# Designing a minibinder against a mycobacterial ferredoxin

The target is a (2Fe-2S) ferredoxin from Mycobacteriaceae.

Target sequence: MTDPQAPGSGAAVTEPGEAQGTITIKLDGQTASVSTRPGETLLESARRAGMGPPFSCEAGNCGTCMALVTDGAATMRVNDALTEDEVADGYVLTCQAVPDTTSVSVTYDD

Starting binder sequence: QNYIKFYKILIKFLKKLKLPKYAKQIKGEAKFAKQPPSPSHKRRLERAKKRFERMFKKNVKDPKKAELAINLLKQVFNSMIEEIRRRLRR

The two are predicted to dock like this:
Amino acid sequence: MTDPQAPGSGAAVTEPGEAQGTITIKLDGQTASVSTRPGETLLESARRAGMGPPFSCEAGNCGTCMALVTDGAATMRVNDALTEDEVADGYVLTCQAVPDTTSVSVTYDD
Amino acid sequence: QNYIKFYKILIKFLKKLKLPKYAKQIKGEAKFAKQPPSPSHKRRLERAKKRFERMFKKNVKDPKKAELAINLLKQVFNSMIEEIRRRLRR
Repeated sequence: MTDPQAPGSGAAVTEPGEAQGTITIKLDGQTASVSTRPGETLLESARRAGMGPPFSCEAGNCGTCMALVTDGAATMRVNDALTEDEVADGYVLTCQAVPDTTSVSVTYDD
Repeated sequence: QNYIKFYKILIKFLKKLKLPKYAKQIKGEAKFAKQPPSPSHKRRLERAKKRFERMFKKNVKDPKKAELAINLLKQVFNSMIEEIRRRLRR
């Protein structure tokens, strides 16, 4: 008499949404935070926070929107402006950068 | 305006050096410089000037052409920064 093995792995359902994240932005000595939105760039988050961030091209080919990531990480969709050294130092083009981590902090004031 | 002539010369020179991405970046800074000034606005343009100096030294192989580009850059950015400084004072 042999007991059948039940399939013992409950498949963990992956969570259907991303965890809610926070973007913290420093500009002109002011700091504000907003929750993340899927696909929103750091520049768009700064605008939604009411901060008036610097921009020009919004296409990844100028450096006007660059800011220093001080916490967390973000990935640029396009980078035709920053050097590898600048990216290694933590700079991103905020018009192209989308958060990789739950929390991201950037400063325009460095 | 005297710096506008230097600006146009710098943009053409960078394109001739096959550095059109720096020309685009400098155009962006010039557009930003026209916005109402703030303390970070001046600091950003000062940082941008130093950034472009480093990039010209690194990426323009002929030292005489690098020096010319840096001198044009200084004419343009120093004028923009001084105008912002003047407007912040009122």

None of these binders has been made or assayed; all structures and binding effects are computed predictions.

## Helix 3 and the patch around target Pro54

S40T+R47K is predicted to bind better than the starting design. On binder helix 3, Thr40 keeps the side-chain hydrogen bond and packing that serine has with target Asp28, though a backbone hydrogen bond goes. Binder Lys47 retains the salt bridge to target Asp110, now also lies against it, and adds a hydrogen bond to the backbone of target Tyr108. The shorter cation may fit this acidic tail more closely, but neither substitution is tested alone. Both enter the working design.

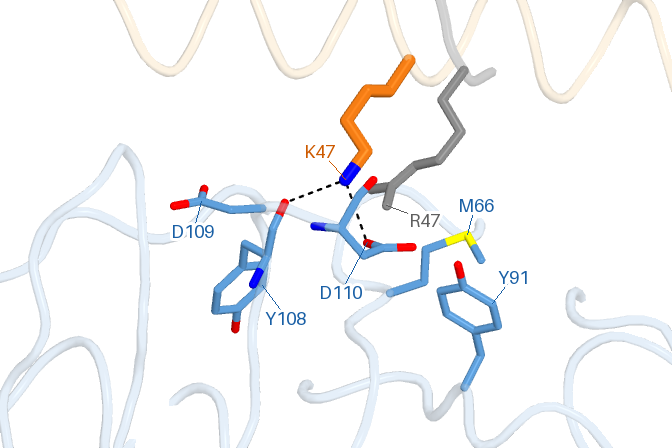
R47K near target Tyr108, Asp109 and Asp110, with the old side chain in gray, the new one in orange and target residues in blue. Only one of the repeated predictions is pictured each time, with dashes for its possible hydrogen bonds; the text counts only contacts that most of the models share.

F32Y+A48L leaves predicted binding about the same and is not kept. Binder Phe32 rests on target Pro54 and Thr64, whereas tyrosine here retains only the proline contact. Binder position 48 has no consistent partner either way. Elsewhere, hydrogen bonds from binder Gln25 and Lys47 disappear, as does a salt bridge between binder Arg43 and target Asp28, at no evident net cost.

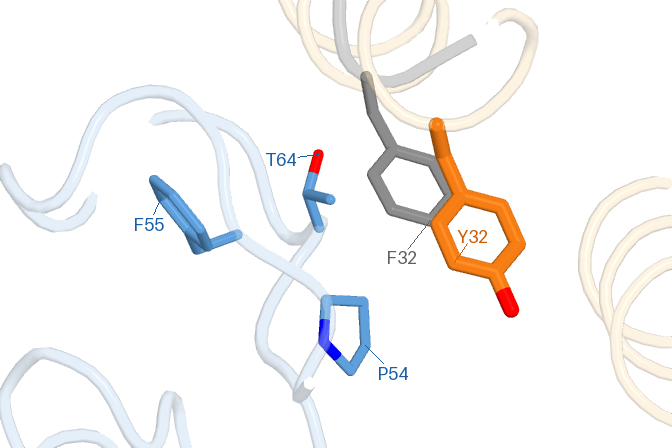
F32Y beside target Pro54, Phe55 and Thr64.

With F32D+R51T, the modelled interface deteriorates sharply. In the working design, binder Arg51 lies against target Met66, hydrogen-bonds to the backbone of target Ala81 and pairs with target Glu86. Threonine lacks both the reach and the charge for this, while aspartate replaces the binder's ring on target Pro54 with a small anion. The variant cannot be placed reliably, so these explanations rest on the old contacts.

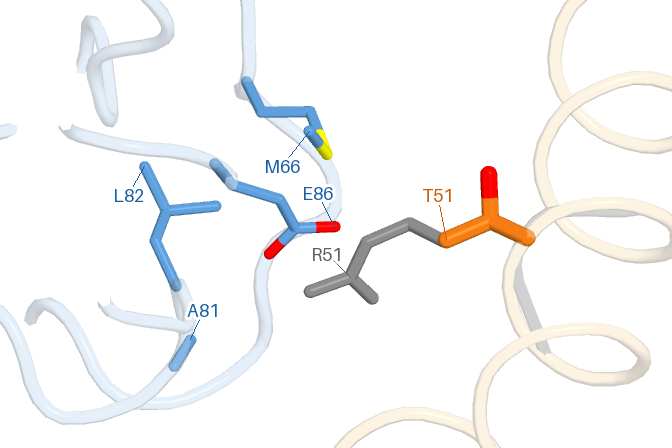
R51T laid onto the earlier design's pose, with target Met66, Ala81 and Glu86.

Y22F+G28L+R44K is expected to hurt, and its binding geometry is uncertain. Beforehand, binder Tyr22 only grazes target Thr83, and the backbone of binder Gly28 hydrogen-bonds to target Ser56. Binder Arg44 sits against target Pro54 and Thr64 and bonds to the target backbone at Gly63 and Thr64. Leucine may crowd the close approach that glycine allows, though its effect cannot be separated from the others.

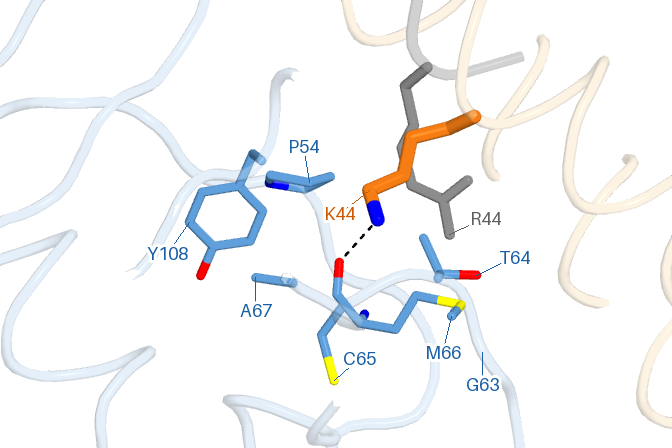
R44K among target Pro54, Gly63, Thr64 and Met66.

T40S+R51N is predicted to bind far more weakly, with no dependable placement on the target. Binder position 40 merely returns to the serine that bonds to target Asp28 in the starting design. Suspicion therefore falls mainly on binder Asn51, which is neutral and cannot replace arginine's salt bridge to target Glu86.

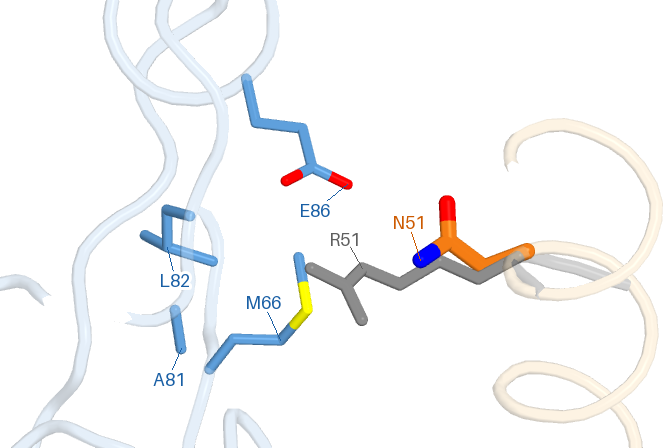
R51N superimposed on the earlier design's pose, near target Met66, Ala81 and Glu86.

## The binder loop and the contacts with target Asp28

Q35D+R43G+K58E is expected to hurt badly. In the working design, binder loop residue Gln35 hydrogen-bonds to the backbone of target Phe55, while binder Arg43 and Lys58 form salt bridges with target Asp28 and Asp85, respectively. The new contacts are unresolved, but removing two cations and adding two anions plausibly sets up repulsion with this acidic surface.

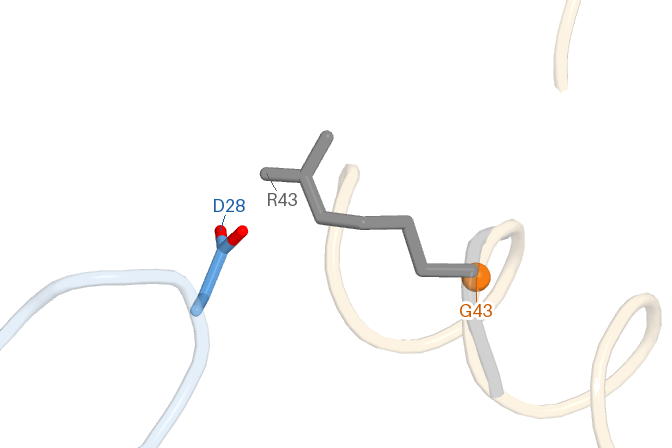
R43G and target Asp28, with the variant laid onto the earlier design's pose.

The prediction for F32Y+Q35G is weaker binding, with no trustworthy arrangement of the complex. Glycine removes the binder side chain that reaches toward target Phe55 and may loosen the loop. Tyrosine at binder position 32, next to target Pro54, is tolerated in the earlier pairing, which makes glycine the likelier cause.

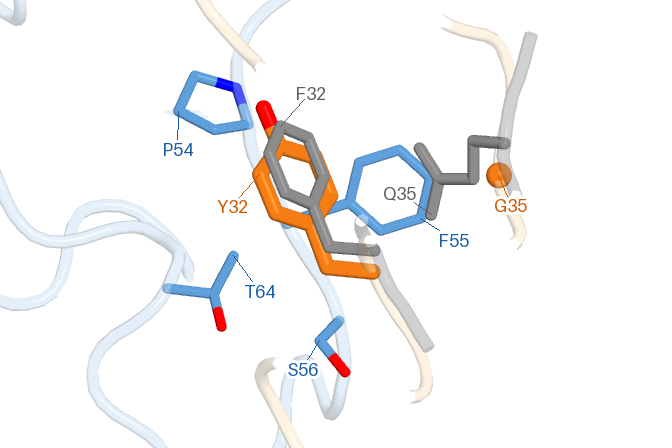
F32Y+Q35G near target Pro54, Phe55, Ser56 and Thor64.

R43Y+R51G is predicted to bind much worse. It removes the binder's charged partners for target Asp28 and Glu86, and glycine leaves no side chain to cover target Met66. Glycine may also destabilize helix 3, although the variant's position is too uncertain to show what replaces the old contacts.

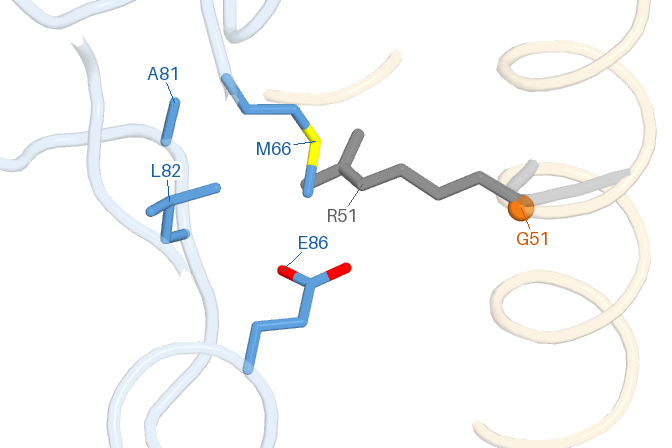
R51G overlaid on the earlier design's pose, beside target Met66, Ala81 and Glu86.

The modelled interface also deteriorates with T40V+R43F. Binder Thr40 and Arg43 give target Asp28 a hydrogen bond and a salt bridge, and their nonpolar replacements offer neither. Instead, valine brushes target Leu27, Gly52 and Pro54, and phenylalanine skims target Tyr108 and Asp109. Such glancing contacts probably cannot make up for leaving a carboxylate without its partners.

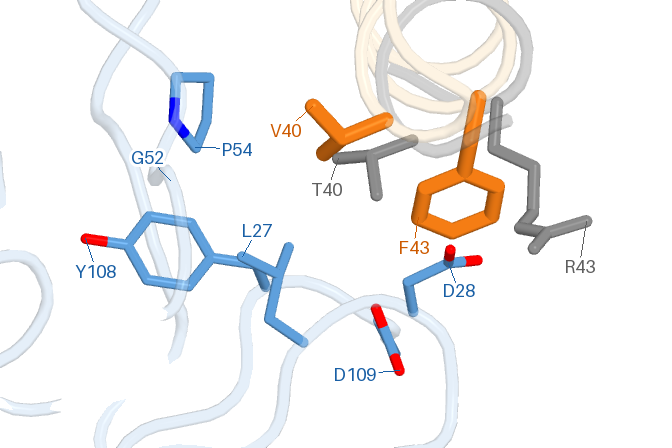
T40V+R43F with target Leu27, Asp28, Pro54 and Asp109.

## Helix 2 and the target loop around Thr64

K24R+E29K is predicted to bind more weakly. Binder Lys24 rests on target Asn61, and binder Glu29 both contacts and hydrogen-bonds to target Thr64; their replacements make only marginal contact with this loop. Binder Gly28 loses its bond to target Ser56, and binder Arg43 its salt bridge to target Asp28. New backbone hydrogen bonds involving helix 3 apparently do not compensate, so extra positive charge is no guarantee against an acidic target.

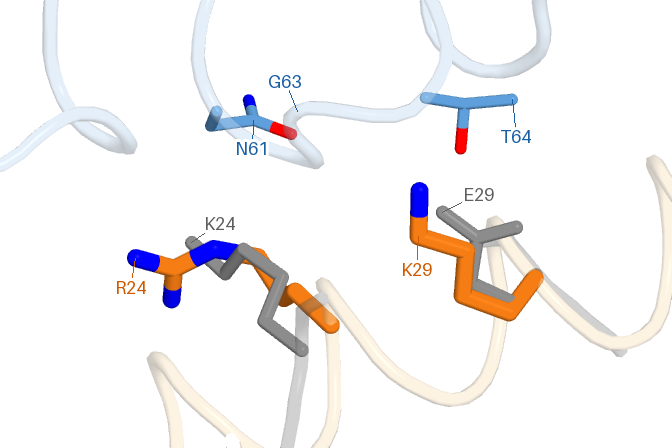
K24R+E29K facing target Asn61, Gly63 and Thr64.

E29K+R44S makes little difference to predicted binding, and the working design stays. Binder Lys29 touches target Thr64 without glutamate's hydrogen bond. Binder Ser44 gives up arginine's bonds to the target backbone and scarcely reaches target Pro54 and Thr64. The contacts do not explain why these losses are tolerated.

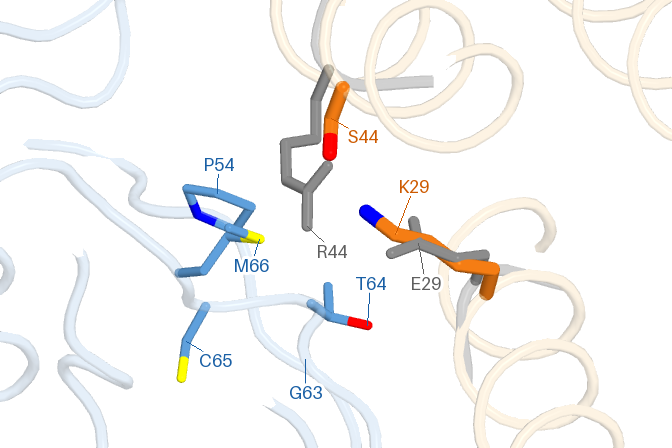
E29K+R44S around target Pro54, Gly63 and Thr64.

Q25R+T40V is likewise predicted to be about neutral and is set aside. Binder Arg25 preserves glutamine's contacts with target Cys62 and Ala81 and adds a salt bridge to target Glu86. Binder Val40 still touches target Asp28 but loses the hydrogen bond. Meanwhile, binder Arg51 trades its bond to target Ala81 for contacts with target Tyr91, and binder Glu29 loses its bond to target Thor64. Gains and losses may simply cancel.

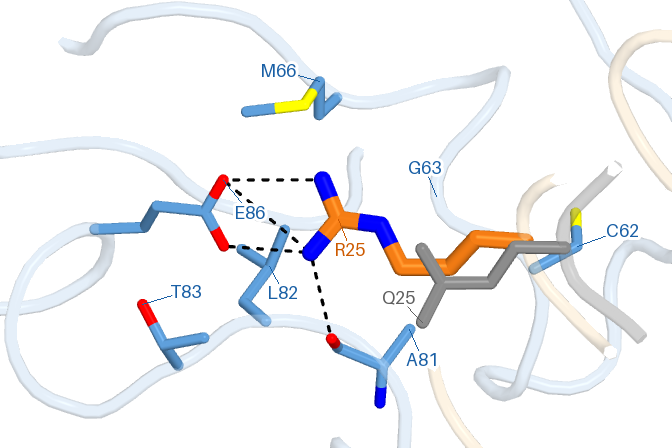
Q25R near target Cys62, Ala81 and Glu86.

With E29Q+F32Y, the modelled interface improves greatly, and both substitutions join the working design. Binder Gln29 keeps the hydrogen bond to target Thor64, and binder Tyr32 covers target Pro54 and Thor64 as phenylalanine does. Binder Arg44 gains bonds to the target backbone at Met66 and Tyr108, while binder Lys47 loses its bond to the latter. Since F32Y brings no gain in its earlier pairings, shedding a negative charge while preserving a hydrogen bond may be what matters, although the two changes could depend on each other.

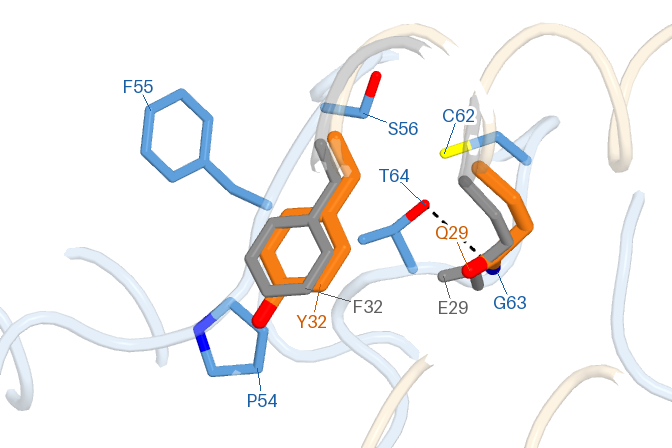
E29Q+F32Y beside target Pro54, Cys62 and Thor64.

## Target Asp85 and the backbone around target Met66

Q35M+K58Y is predicted to bind far worse than this new working design. Binder Met35 lies against target Phe55 but lacks glutamine's hydrogen bond to its backbone. Binder Tyr58 forfeits the salt bridge to target Asp85 and finds no lasting substitute. Although binder Ser38 and Thr40 gain hydrogen bonds to target Asp28, binder Gln25, Gln29 and Arg43 lose polar contacts, suggesting a disturbance across the interface.

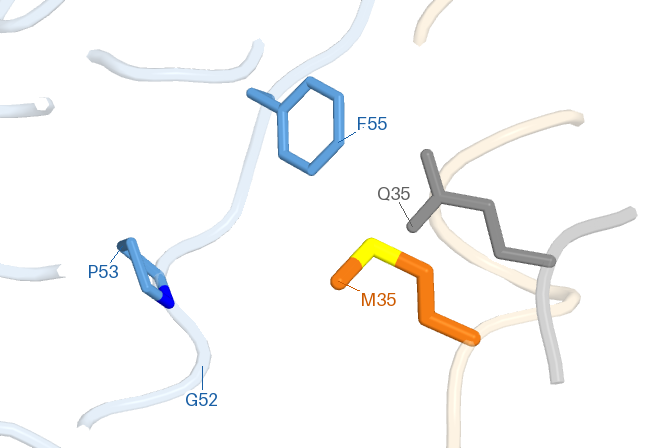
Q35M next to target Gly52, Pro53 and Phe55.

Q29K+K58E is also expected to hurt severely. The binder shifts, and its Lys29 pairs with target Glu86 in place of glutamine's bond to target Thor64. Binder Glu58 loses lysine's hold on target Asp85, which presumably now repels it. Polar contacts from binder Gln25, Gly28 and Arg43 vanish too, so the new salt bridge seems a poor exchange.

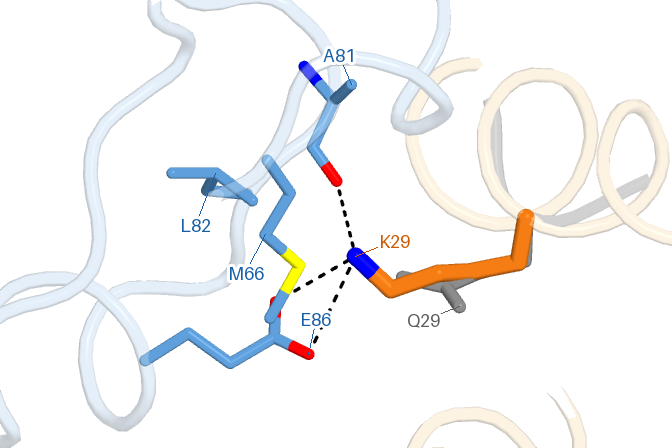
Q29K near target Met66, Ala81 and Glu86, with the old binder laid onto the new pose.

For K5R+K24T+R44K, predicted binding is much weaker. Binder position 5 has no stable contact before or after, and binder Thr24 still meets target Asn61. The visible loss is at binder position 44, where lysine stays against target Pro54 but makes none of arginine's bonds to the target backbone at Thr64, Met66 and Tyr108. That may contribute in this combination, though the other substitutions cannot be cleared.

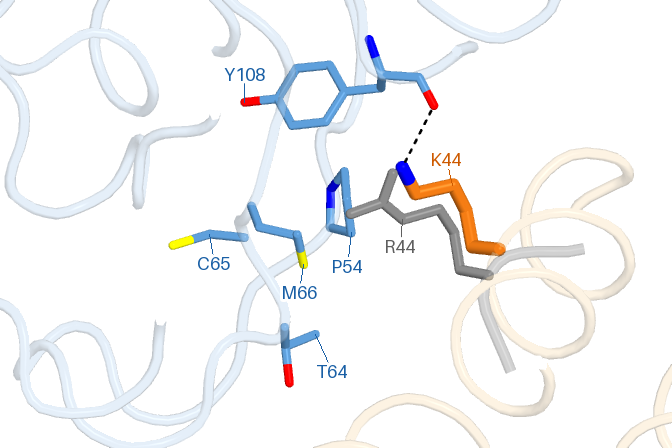
R44K with target Pro54, Thr64, Met66 and Tyr108.

R44K+A48L+A69L is predicted to bind more tightly and becomes the working design. This time binder Lys44 keeps a hydrogen bond to the backbone of target Met66 as well as its contact with target Pro54. Binder Leu48 lightly touches target Gly63, Thr64 and Met66, where alanine has no regular contact, and binder position 69 remains off the interface. Binder Gln29 switches from target Thor64 to the backbone of target Cys62. Binder Lys47 regains its bond to target Tyr108, while some polar contacts with target Asp109 and Asp110 go. The leucines may steady the helices or help seat the lysine, but no substitution can be credited alone.

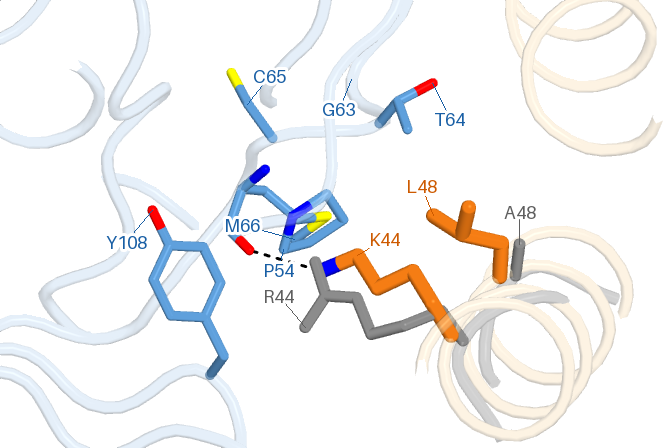
R44K+A48L against target Pro54, Gly63, Thor64 and Met66.

S38T+K50R leaves the modelled interface essentially as good as before and is not carried forward. Neither binder position engages the target consistently with either side chain, which fits the small effect of these conservative changes. Binder Lys44 picks up a bond to the backbone of target Thor64 without a clear benefit.

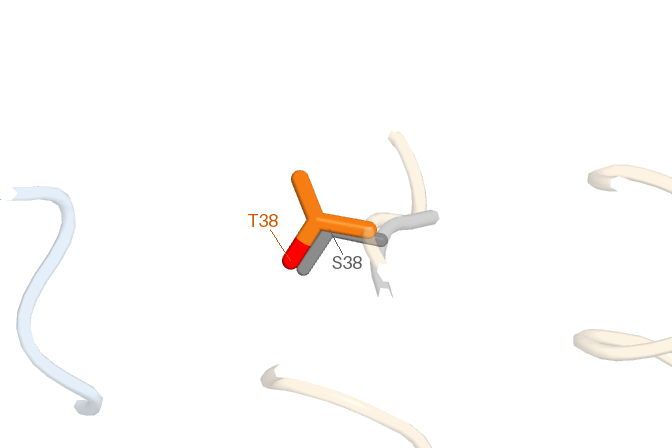
S38T, with no target residue near enough to be drawn.

K44A+N59A+R90Q is predicted to bind far more weakly. Binder Ala44 still touches target Pro54 but loses the bond to the backbone of target Met66; binder positions 59 and 90 have no persistent target contact in either form. The binder moves, bringing its Leu48 onto target Thor64 and its Thr40 from target Asp28 to Leu27, and binder Lys58 parts from target Asp85. Because serine is tolerated at binder position 44 in an earlier variant, the shift may matter more than the shorter side chain itself.

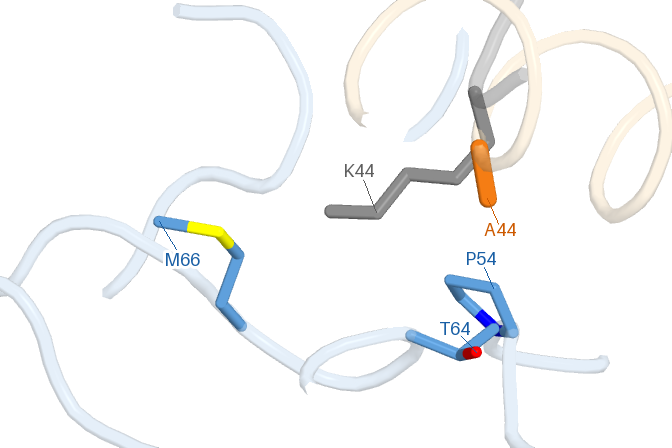
K44A beside target Pro54, Thr64 and Met66.

## The interface as a whole

The best design carries E29Q+F32Y+S40T+R44K+R47K+A48L+A69L. It is predicted to bind far better than the start, and its interface is modelled with confidence.

Final binder sequence: QNYIKFYKILIKFLKKLKLPKYAKQIKGQAKYAKQPPSPTHKRKLEKLKKRFERMFKKNVKDPKKAELLINLLKQVFNSMIEEIRRRLRR

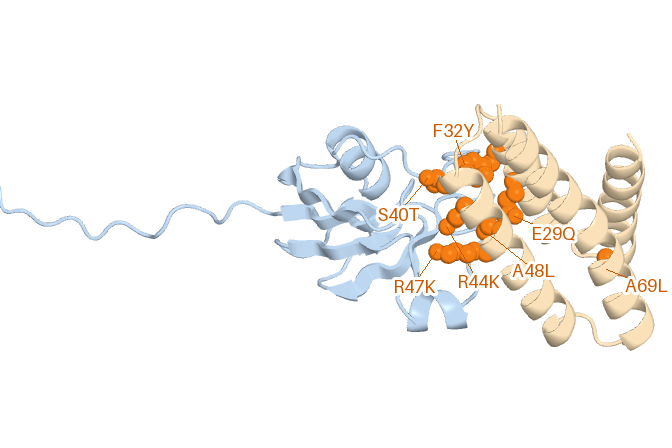
The whole final complex, with the target in pale blue, the binder in pale orange and side chains that differ from the start as orange spheres.

The predictions favor long, positively charged side chains on binder helix 3, placed opposite the target's carboxylates: binder Arg43 with target Asp28, binder Arg51 with target Glu86, and binder Lys58 with target Asp85. Every variant replacing binder Arg51 or Lys58 is predicted to bind much worse, though always alongside other substitutions. Supporting these are a small hydroxyl side chain at binder position 40 for target Asp28, and binder Lys47 for the backbone of target Tyr108.

Against the target's loops, the predictions favor an aromatic ring at binder position 32 over target Pro54 and Thr64, and neutral glutamines at binder positions 25, 29 and 35 that bond to the target backbone at Ala81, Cys62 and Phe55. They also favor keeping binder Lys24 on target Asn61 and binder Gly28 close to target Ser56. Binder position 44 depends on its surroundings: arginine serves well, and lysine is favored only together with binder Leu48 and Leu69.

The changes to avoid, on these predictions, are removing or reversing the charges at binder positions 43, 51 and 58, offering target Asp28 only nonpolar partners, putting acids at binder positions 32 or 35, and adding bulk at binder position 28. Extra cations on helix 2 bring no predicted gain, even when they form a new salt bridge.